# Mutating a minibinder against the RNase YbeY

The target is the rRNA maturation RNase YbeY from Candidatus Roizmanbacteria.

Target sequence: MINIYGSSRYKINKKGLKKFAQSVLDRYQIGKIANVNIALVGKRKMIELASKYKDENVALPVLSFSYYQDKTTSDNTLGEVVICYPQAVILAAQREKRVDQMFNTLVEHGIQNLFTK

Starting binder sequence: GPLDFLSEYLSPEELKEARSVFPNIARFALGFLAGEDDPEKRADLIQQGADIFGMFIEQLLSASTYAPITEKQKAEAVERAKQVMKDYLAAN

This is the structural model for those sequences.
């Protein structure tokens, strides 16, 4: 199951993104039992997360936090994919892609990264 | 043009990228403005579009090695770039 969090100021097609993210989980044959959270954040929050957890001092477009190694959770949440909304829009603009397509690409990469350290 | 002031800090290639990215961010923001009549919500959308472009310009200036730039000059250039986007979105 896909849950999307973030300020209502972050204009995206949430239904389309949820449907696409679910299709990614289904390709790994874990879509019925896995939960993934998608959090949309701004520049400042992403820099804070990247600095604290990845030793990077920049607003990365996407970060993934795997929970399957943390035995304190009681549900089947695989982890959290955090997307920097303004950075995603910039990246779409740089690559001449639709913003919806860029979010799909970033979510797919983020879910794939949940399986790496 | 309205981004010519960036030539003081950015190479011709970097300025060309800024000119390419500007309309792509503007088009994205205009897509939401076209459906919004509330002046306060329009102002918020305009400011968000400007902030996104400003973030890109800050990243471009921070990565550039073309010309020396102080932190104060960078902040002023970013604010000026944001104002260019605000004026564009308000006029369209």
């Amino acid at each position: 199951m896909i849950n999307i969090y973030g300020s209502s100021r972050y204009k995206i097609n949430k239904k389309g993104l949820k449907k696409f993210a679910q299709s990614v989980l289904d390709r790994y044959q874990i879509g019925k039992i896995a939960n993934v959270n998608i959090a949309l954040v701004g520049k400042r929050k992403m820099i804070e997360l990247a600095s604290k957890y990845k030793d990077e001092n920049v607003a990365l477009p996407v970060l993934s936090f795997s929970y399957y190694q943390d035995k304190t959770t009681s549900d089947n949440t695989l982890g959290e994919v955090v997307i920097c909304y303004p950075q995603a829009v910039i990246l779409a603009a740089q690559r001449e892609k639709r913003v919806d397509q860029m979010f799909n690409t970033l979510v797919e990469h983020g879910i794939q990264n949940l399986f790496t350290k | 043009g309205p981004l010519d002031f960036l030539s003081e800090y950015l190479s011709p290639e970097e300025l060309k990228e800024a000119r390419s990215v500007f309309p792509n961010i503007a088009r994205f923001a205009l897509g939401f403005l076209a459906g919004e009549d509330d002046p306060e919500k329009r102002a918020d959308l305009i400011q968000q579009g400007a902030d996104i472009f400003g973030m890109f310009i800050e990243q471009l200036l921070s990565a550039s090695t073309y010309a020396p730039i102080t932190e104060k000059q960078k902040a002023e250039a970013v604010e000026r770039a944001k104002q260019v986007m605000k004026d564009y979105l308000a006029a369209n």

Every structure and every change in binding we look at is a computer prediction, not a measurement.

## E58S

Relative to the parent sequence, which here is the starting design, E58S makes a far poorer predicted binder. Glu58, on the binder's third helix, forms a salt bridge with the target's Lys43. Serine is short and uncharged, and this candidate has no reliable docked position. Losing the charge pair is a plausible cause. We keep the glutamate.

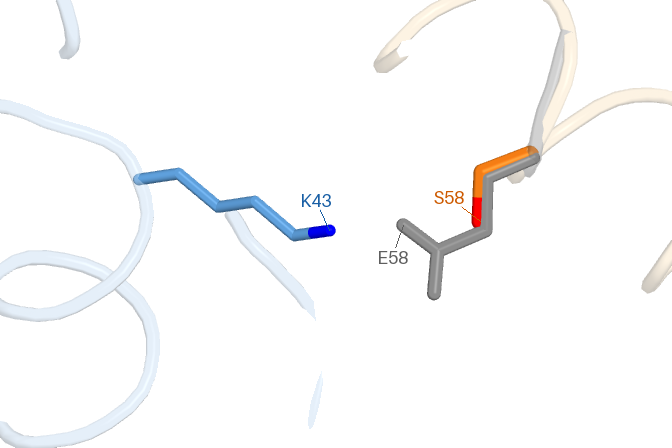
E58S laid onto the parent's pose near the target's Lys43, with the old side chain in gray, the new one in orange and target residues in blue. Throughout, dashed lines are the polar contacts of just the one model drawn; a bond that most other predictions lack is treated as absent in the text.

## F56S

Of the two, the parent sequence and the F56S candidate, the better predicted binder is the parent, by a wide margin. Phe56, also on the third helix, rests against the target's Ile90 and Gln94. With serine, the binder cannot be placed with confidence. A side chain that small probably leaves the greasy surface of Ile90 partly uncovered, and we set it aside.

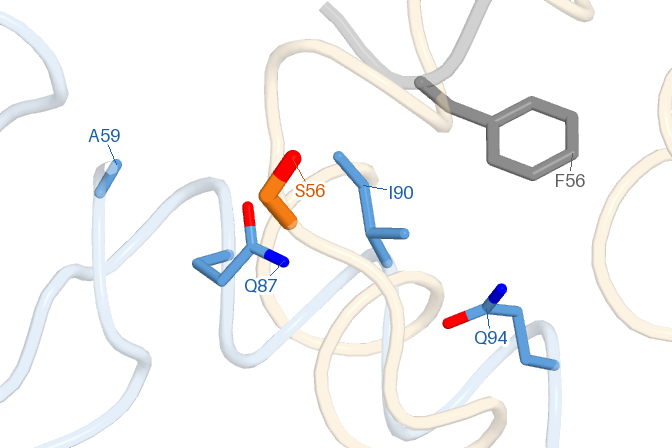
F56S overlaid on the parent's pose, with the target's Ala59, Gln87, Ile90 and Gln94.

## F56Y

The predicted outcome of F56Y is a gain in binding. Tyrosine lies against the target's Ile90 and Gln94 just as phenylalanine does, so the contacts alone don't explain the gain. Perhaps the ring preserves the packing while the hydroxyl suits a partly polar neighborhood. We carry Tyr56 forward, and this candidate becomes the parent sequence.

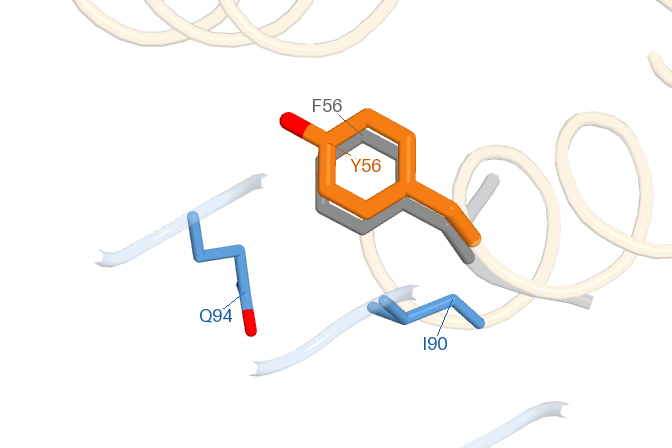
F56Y beside the target's Ile90 and Gln94.

## I52Y

When we evaluate I52Y, the prediction for binding is strongly unfavorable. Ile52, on the binder's third helix, nestles against the target's Pro86, Val89 and Ile90, a hydrophobic patch on one helix. The tyrosine candidate finds no convincing fit. A spot that suits a compact, branched side chain may have no room for a long ring with a polar tip. Ile52 stays.

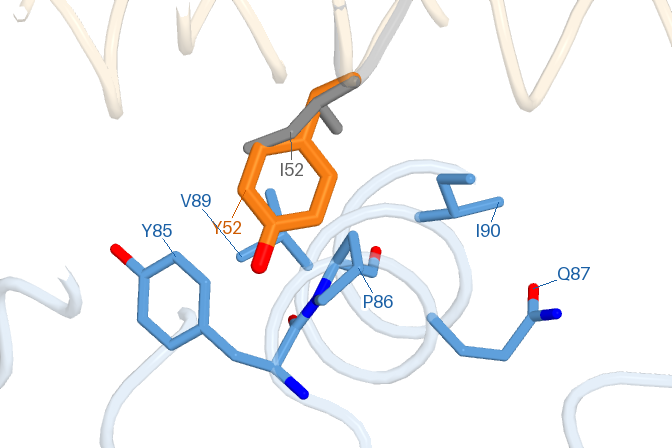
I52Y superimposed on the parent's pose, among the target's Tyr85, Pro86, Gln87, Val89 and Ile90.

## E58W

Compared with the parent sequence, E58W gives a poorer predicted binder. The salt bridge from the binder's Glu58 to the target's Lys43 is gone, and tryptophan makes no lasting contact in its place. A small neutral residue and a large one have now both lost ground here, which suggests that charge matters more than size. We retain Glu58.

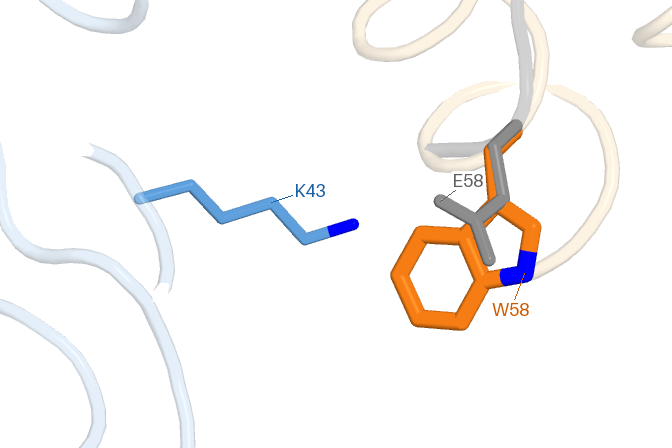
E58W near the target's Lys43.

## M55D

Between the parent sequence and the M55D candidate, neither is predicted to bind appreciably better. Met55, on the binder's third helix, spreads across the target's Lys43, Pro86, Gln87 and Ile90. Aspartate touches only Lys43, but now forms a salt bridge with it. The new charge pair seems to make up for the lost packing. With nothing gained, we keep methionine.

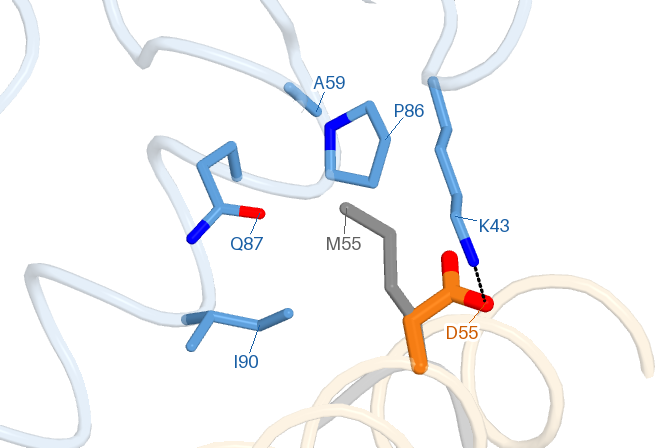
M55D with the target's Lys43, Ala59, Pro86, Gln87 and Ile90.

## F32N

For F32N, the computed outcome is a gain in binding. Phe32, on the binder's second helix, leans on Lys11 in a target loop, and asparagine does the same. The unchanged partner leaves the reason open, though a small, neutral amide may sit more comfortably than a bulky ring beside an exposed lysine. This becomes the parent sequence, carrying both F56Y and F32N.

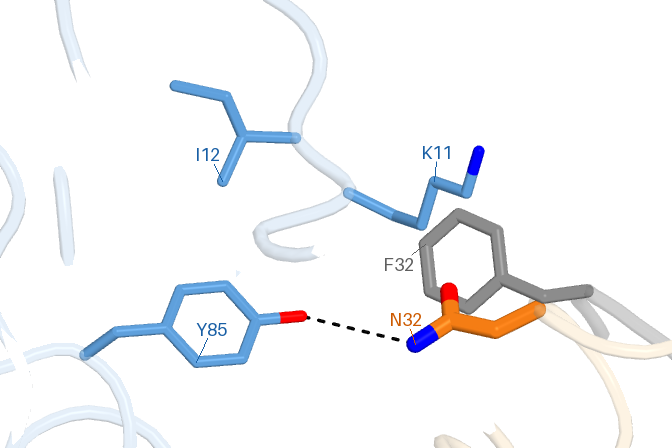
F32N with the target's Lys11, Ile12 and Tyr85.

## F28M

For the F28M mutation, the predicted effect on binding is highly unfavorable. Phe28, a turn away from Asn32 on the binder's second helix, presses against the target's Tyr85, Val89 and Val99. With methionine, the docking becomes uncertain. Methionine is hydrophobic too, so the inference is that this patch needs the breadth and rigidity of a ring. Phe28 remains.

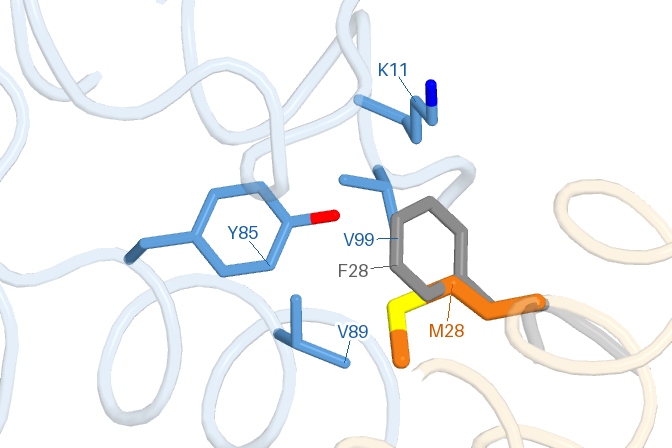
F28M laid onto the parent's pose, with the target's Lys11, Tyr85, Val89 and Val99.

## I25F

Relative to the parent sequence, I25F is expected to make a much poorer binder. Ile25, on the binder's second helix, touches the target's Ala93, and the phenylalanine candidate has no dependable bound arrangement. Alanine's tiny side chain lets helices approach closely, so a larger ring could push them apart or disturb the binder's own packing. We stay with isoleucine.

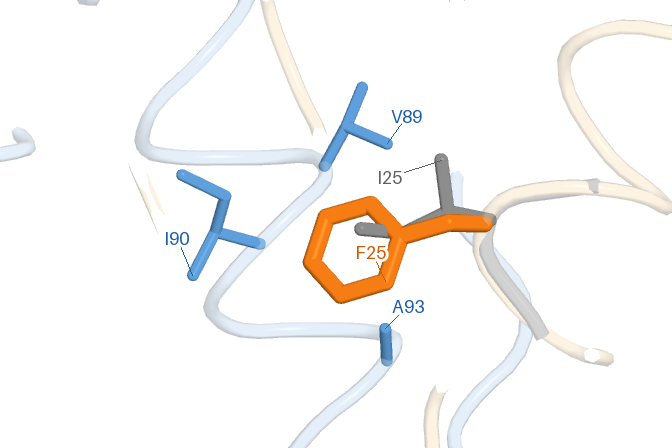
I25F overlaid on the parent's pose, near the target's Val89, Ile90 and Ala93.

## I25R

Of the parent sequence and the I25R candidate, the parent is by far the better predicted binder. Arginine replaces the compact contact with the target's Ala93 by a long, charged side chain, and again no reliable complex emerges. Both replacements are larger than isoleucine, so limited room could explain both, with charge a possible added cost here. Ile25 is kept.

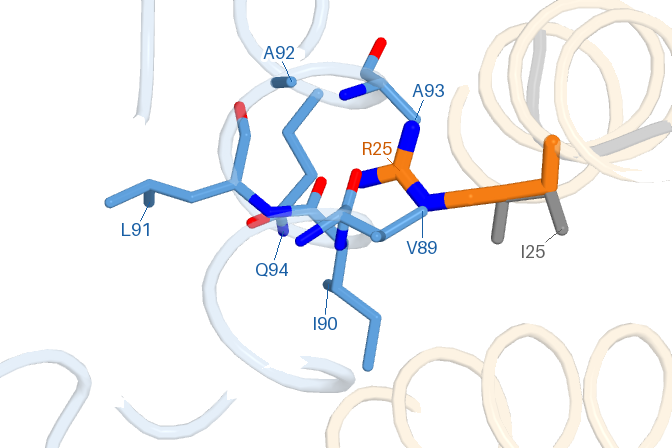
I25R superimposed on the parent's pose, along the target's Val89, Ile90, Leu91, Ala92, Ala93 and Gln94.

## Q48R

The modelled outcome of Q48R is a large loss of binding. Gln48, on the binder's third helix, hydrogen-bonds to the backbone of the target's Arg9. The arginine candidate cannot be docked with confidence. Its longer side chain may miss that backbone, and it brings positive charge toward a loop already carrying Arg9 and Lys11. We keep the glutamine.

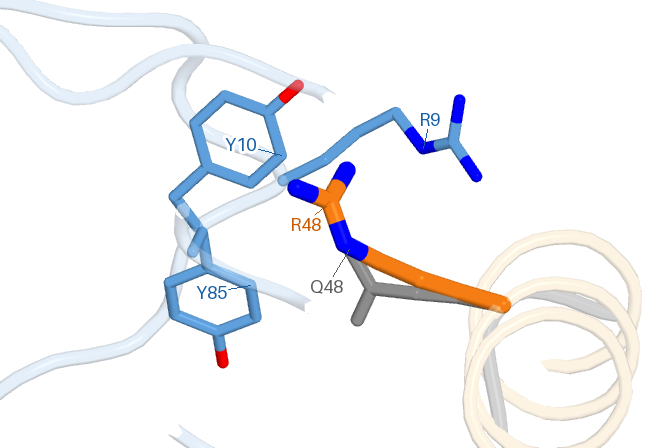
Q48R laid onto the parent's pose, with the target's Arg9, Tyr10 and Tyr85.

## Q48M

We evaluate Q48M, and the computed verdict on binding is strongly unfavorable. Methionine is close to glutamine in size, but has no amide to offer the backbone of the target's Arg9, and the binder's placement is again uncertain. Since this mutation adds no charge, the simplest reading of both candidates is that the hydrogen bond itself matters. Gln48 stays.

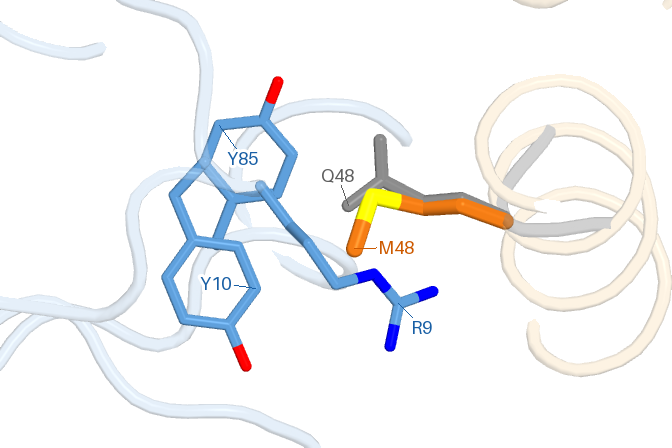
Q48M overlaid on the parent's pose, with the target's Arg9, Tyr10 and Tyr85.

## M55E

Relative to the parent sequence, M55E makes a roughly equivalent predicted binder. Glutamate gives up methionine's contacts with the target's Pro86 and Gln87, still touches Lys43 and Ile90, and forms a salt bridge with Lys43. Elsewhere, the binder's Asp44 picks up a salt bridge with the target's Arg9. As with aspartate, we seem to be trading packing for charge pairing about evenly, and Met55 remains.

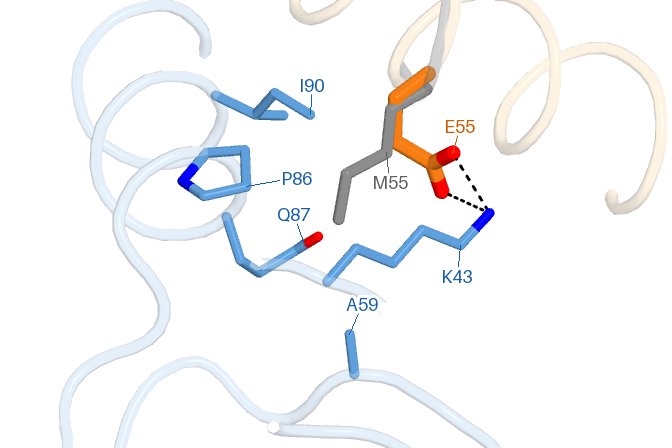
M55E with the target's Lys43, Ala59, Pro86, Gln87 and Ile90.

## Q59Y

Set the parent sequence beside the Q59Y candidate, and the parent is predicted to bind far better. Gln59, on the binder's third helix, hydrogen-bonds with the target's Gln87. Tyrosine leaves the binder without a trustworthy position. Its hydroxyl can form hydrogen bonds, but at the end of a rigid ring it probably cannot take over the amide's role. We retain Gln59.

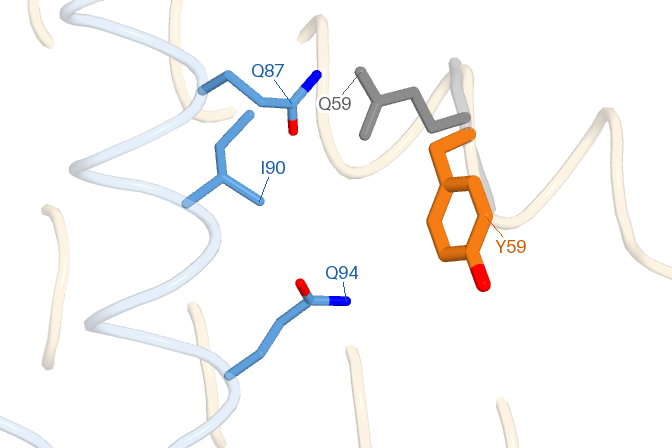
Q59Y superimposed on the parent's pose, near the target's Gln87, Ile90 and Gln94.

## N32D

The predicted result of N32D is a steep loss of binding. The binder's Asn32 rests against the target's Lys11, so we might expect aspartate to add a salt bridge, yet no convincing complex forms. The contacts don't explain this. Asparagine and aspartate are nearly the same shape, and phenylalanine is tolerated, which points to the negative charge as the difficulty. Asn32 stays.

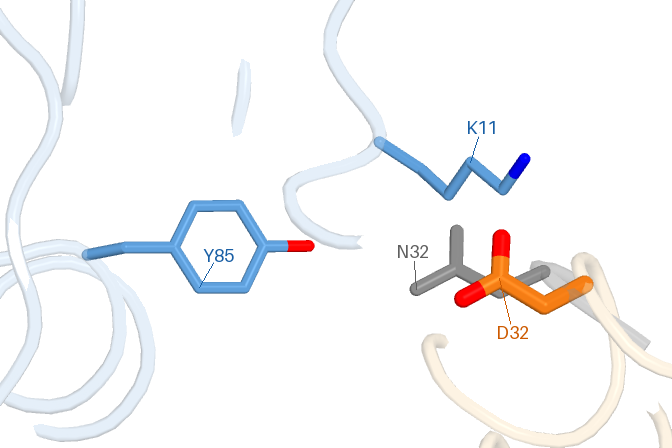
N32D laid onto the parent's pose, with the target's Lys11 and Tyr85.

## V21K

When V21K is assessed for binding, the prediction is sharply unfavorable. Val21, on the binder's second helix, sits against the target's Ala93 and Gln94. With lysine, the binder has no well-defined place on the target. A long, charged side chain is probably hard to accommodate where a small hydrophobic one fits closely. We keep valine.

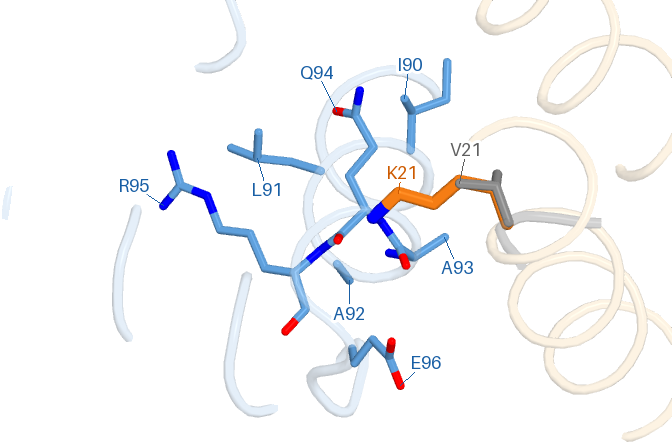
V21K overlaid on the parent's pose, along the target's Ile90, Leu91, Ala92, Ala93, Gln94, Arg95 and Glu96.

## Q59H

Against the parent sequence, Q59H yields a far poorer predicted binder. In the parent, Gln59 hydrogen-bonds with the target's Gln87, while the histidine candidate cannot be reliably positioned. Histidine and tyrosine both hold their polar atoms on a rigid ring, so the reach and flexibility of glutamine may be what this site needs. Gln59 is retained.

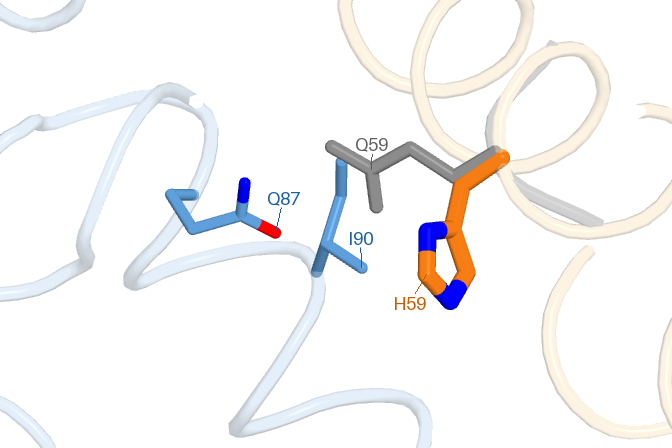
Q59H superimposed on the parent's pose, near the target's Gln87 and Ile90.

## The design with F56Y and F32N

The best design overall carries F56Y and F32N, each of which improves the prediction in its own step. It is predicted to bind far better than the starting design, and its interface is modelled with confidence.

Final binder sequence: GPLDFLSEYLSPEELKEARSVFPNIARFALGNLAGEDDPEKRADLIQQGADIFGMYIEQLLSASTYAPITEKQKAEAVERAKQVMKDYLAAN

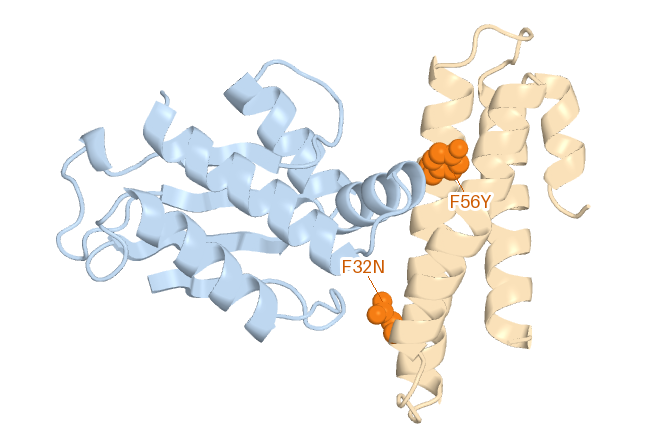
The whole final complex, with the target in pale blue, the binder in pale orange and the side chains that differ from the start as orange spheres.

## What this target wants from a binder

The predictions favor a close hydrophobic fit from the binder's second and third helices. They favor an aromatic ring at Phe28, against the target's Tyr85, Val89 and Val99, and compact side chains at Ile52, Ile25 and Val21, along the target helix from Pro86 to Gln94. Over the target's Ile90 and Gln94, binder position 56 does best with tyrosine among the residues tried.

Around that core, they favor neutral amides. The binder's Gln48 bonds to the backbone of the target's Arg9, its Gln59 pairs with the target's Gln87, and its Asn32 lies beside the target's Lys11. The binder's Asn24 also bonds to the backbone of the target's Ala93, and its Leu45 touches the target's Lys11, though neither position is tested.

Near the target's Lys43, binder position 55 accepts methionine, aspartate or glutamate about equally. Glutamate is preferred at binder position 58, although its salt bridge is not among the contacts of the final model, so that explanation is tentative.

The predictions argue against enlarging binder positions 21, 25 or 52, removing the rings at 28 or 56, and replacing the glutamines at 48 or 59. They also argue against adding a charge simply because an opposite one is nearby: acids beside the target's Lys43 only break even at position 55, and aspartate beside its Lys11 costs a great deal of predicted binding.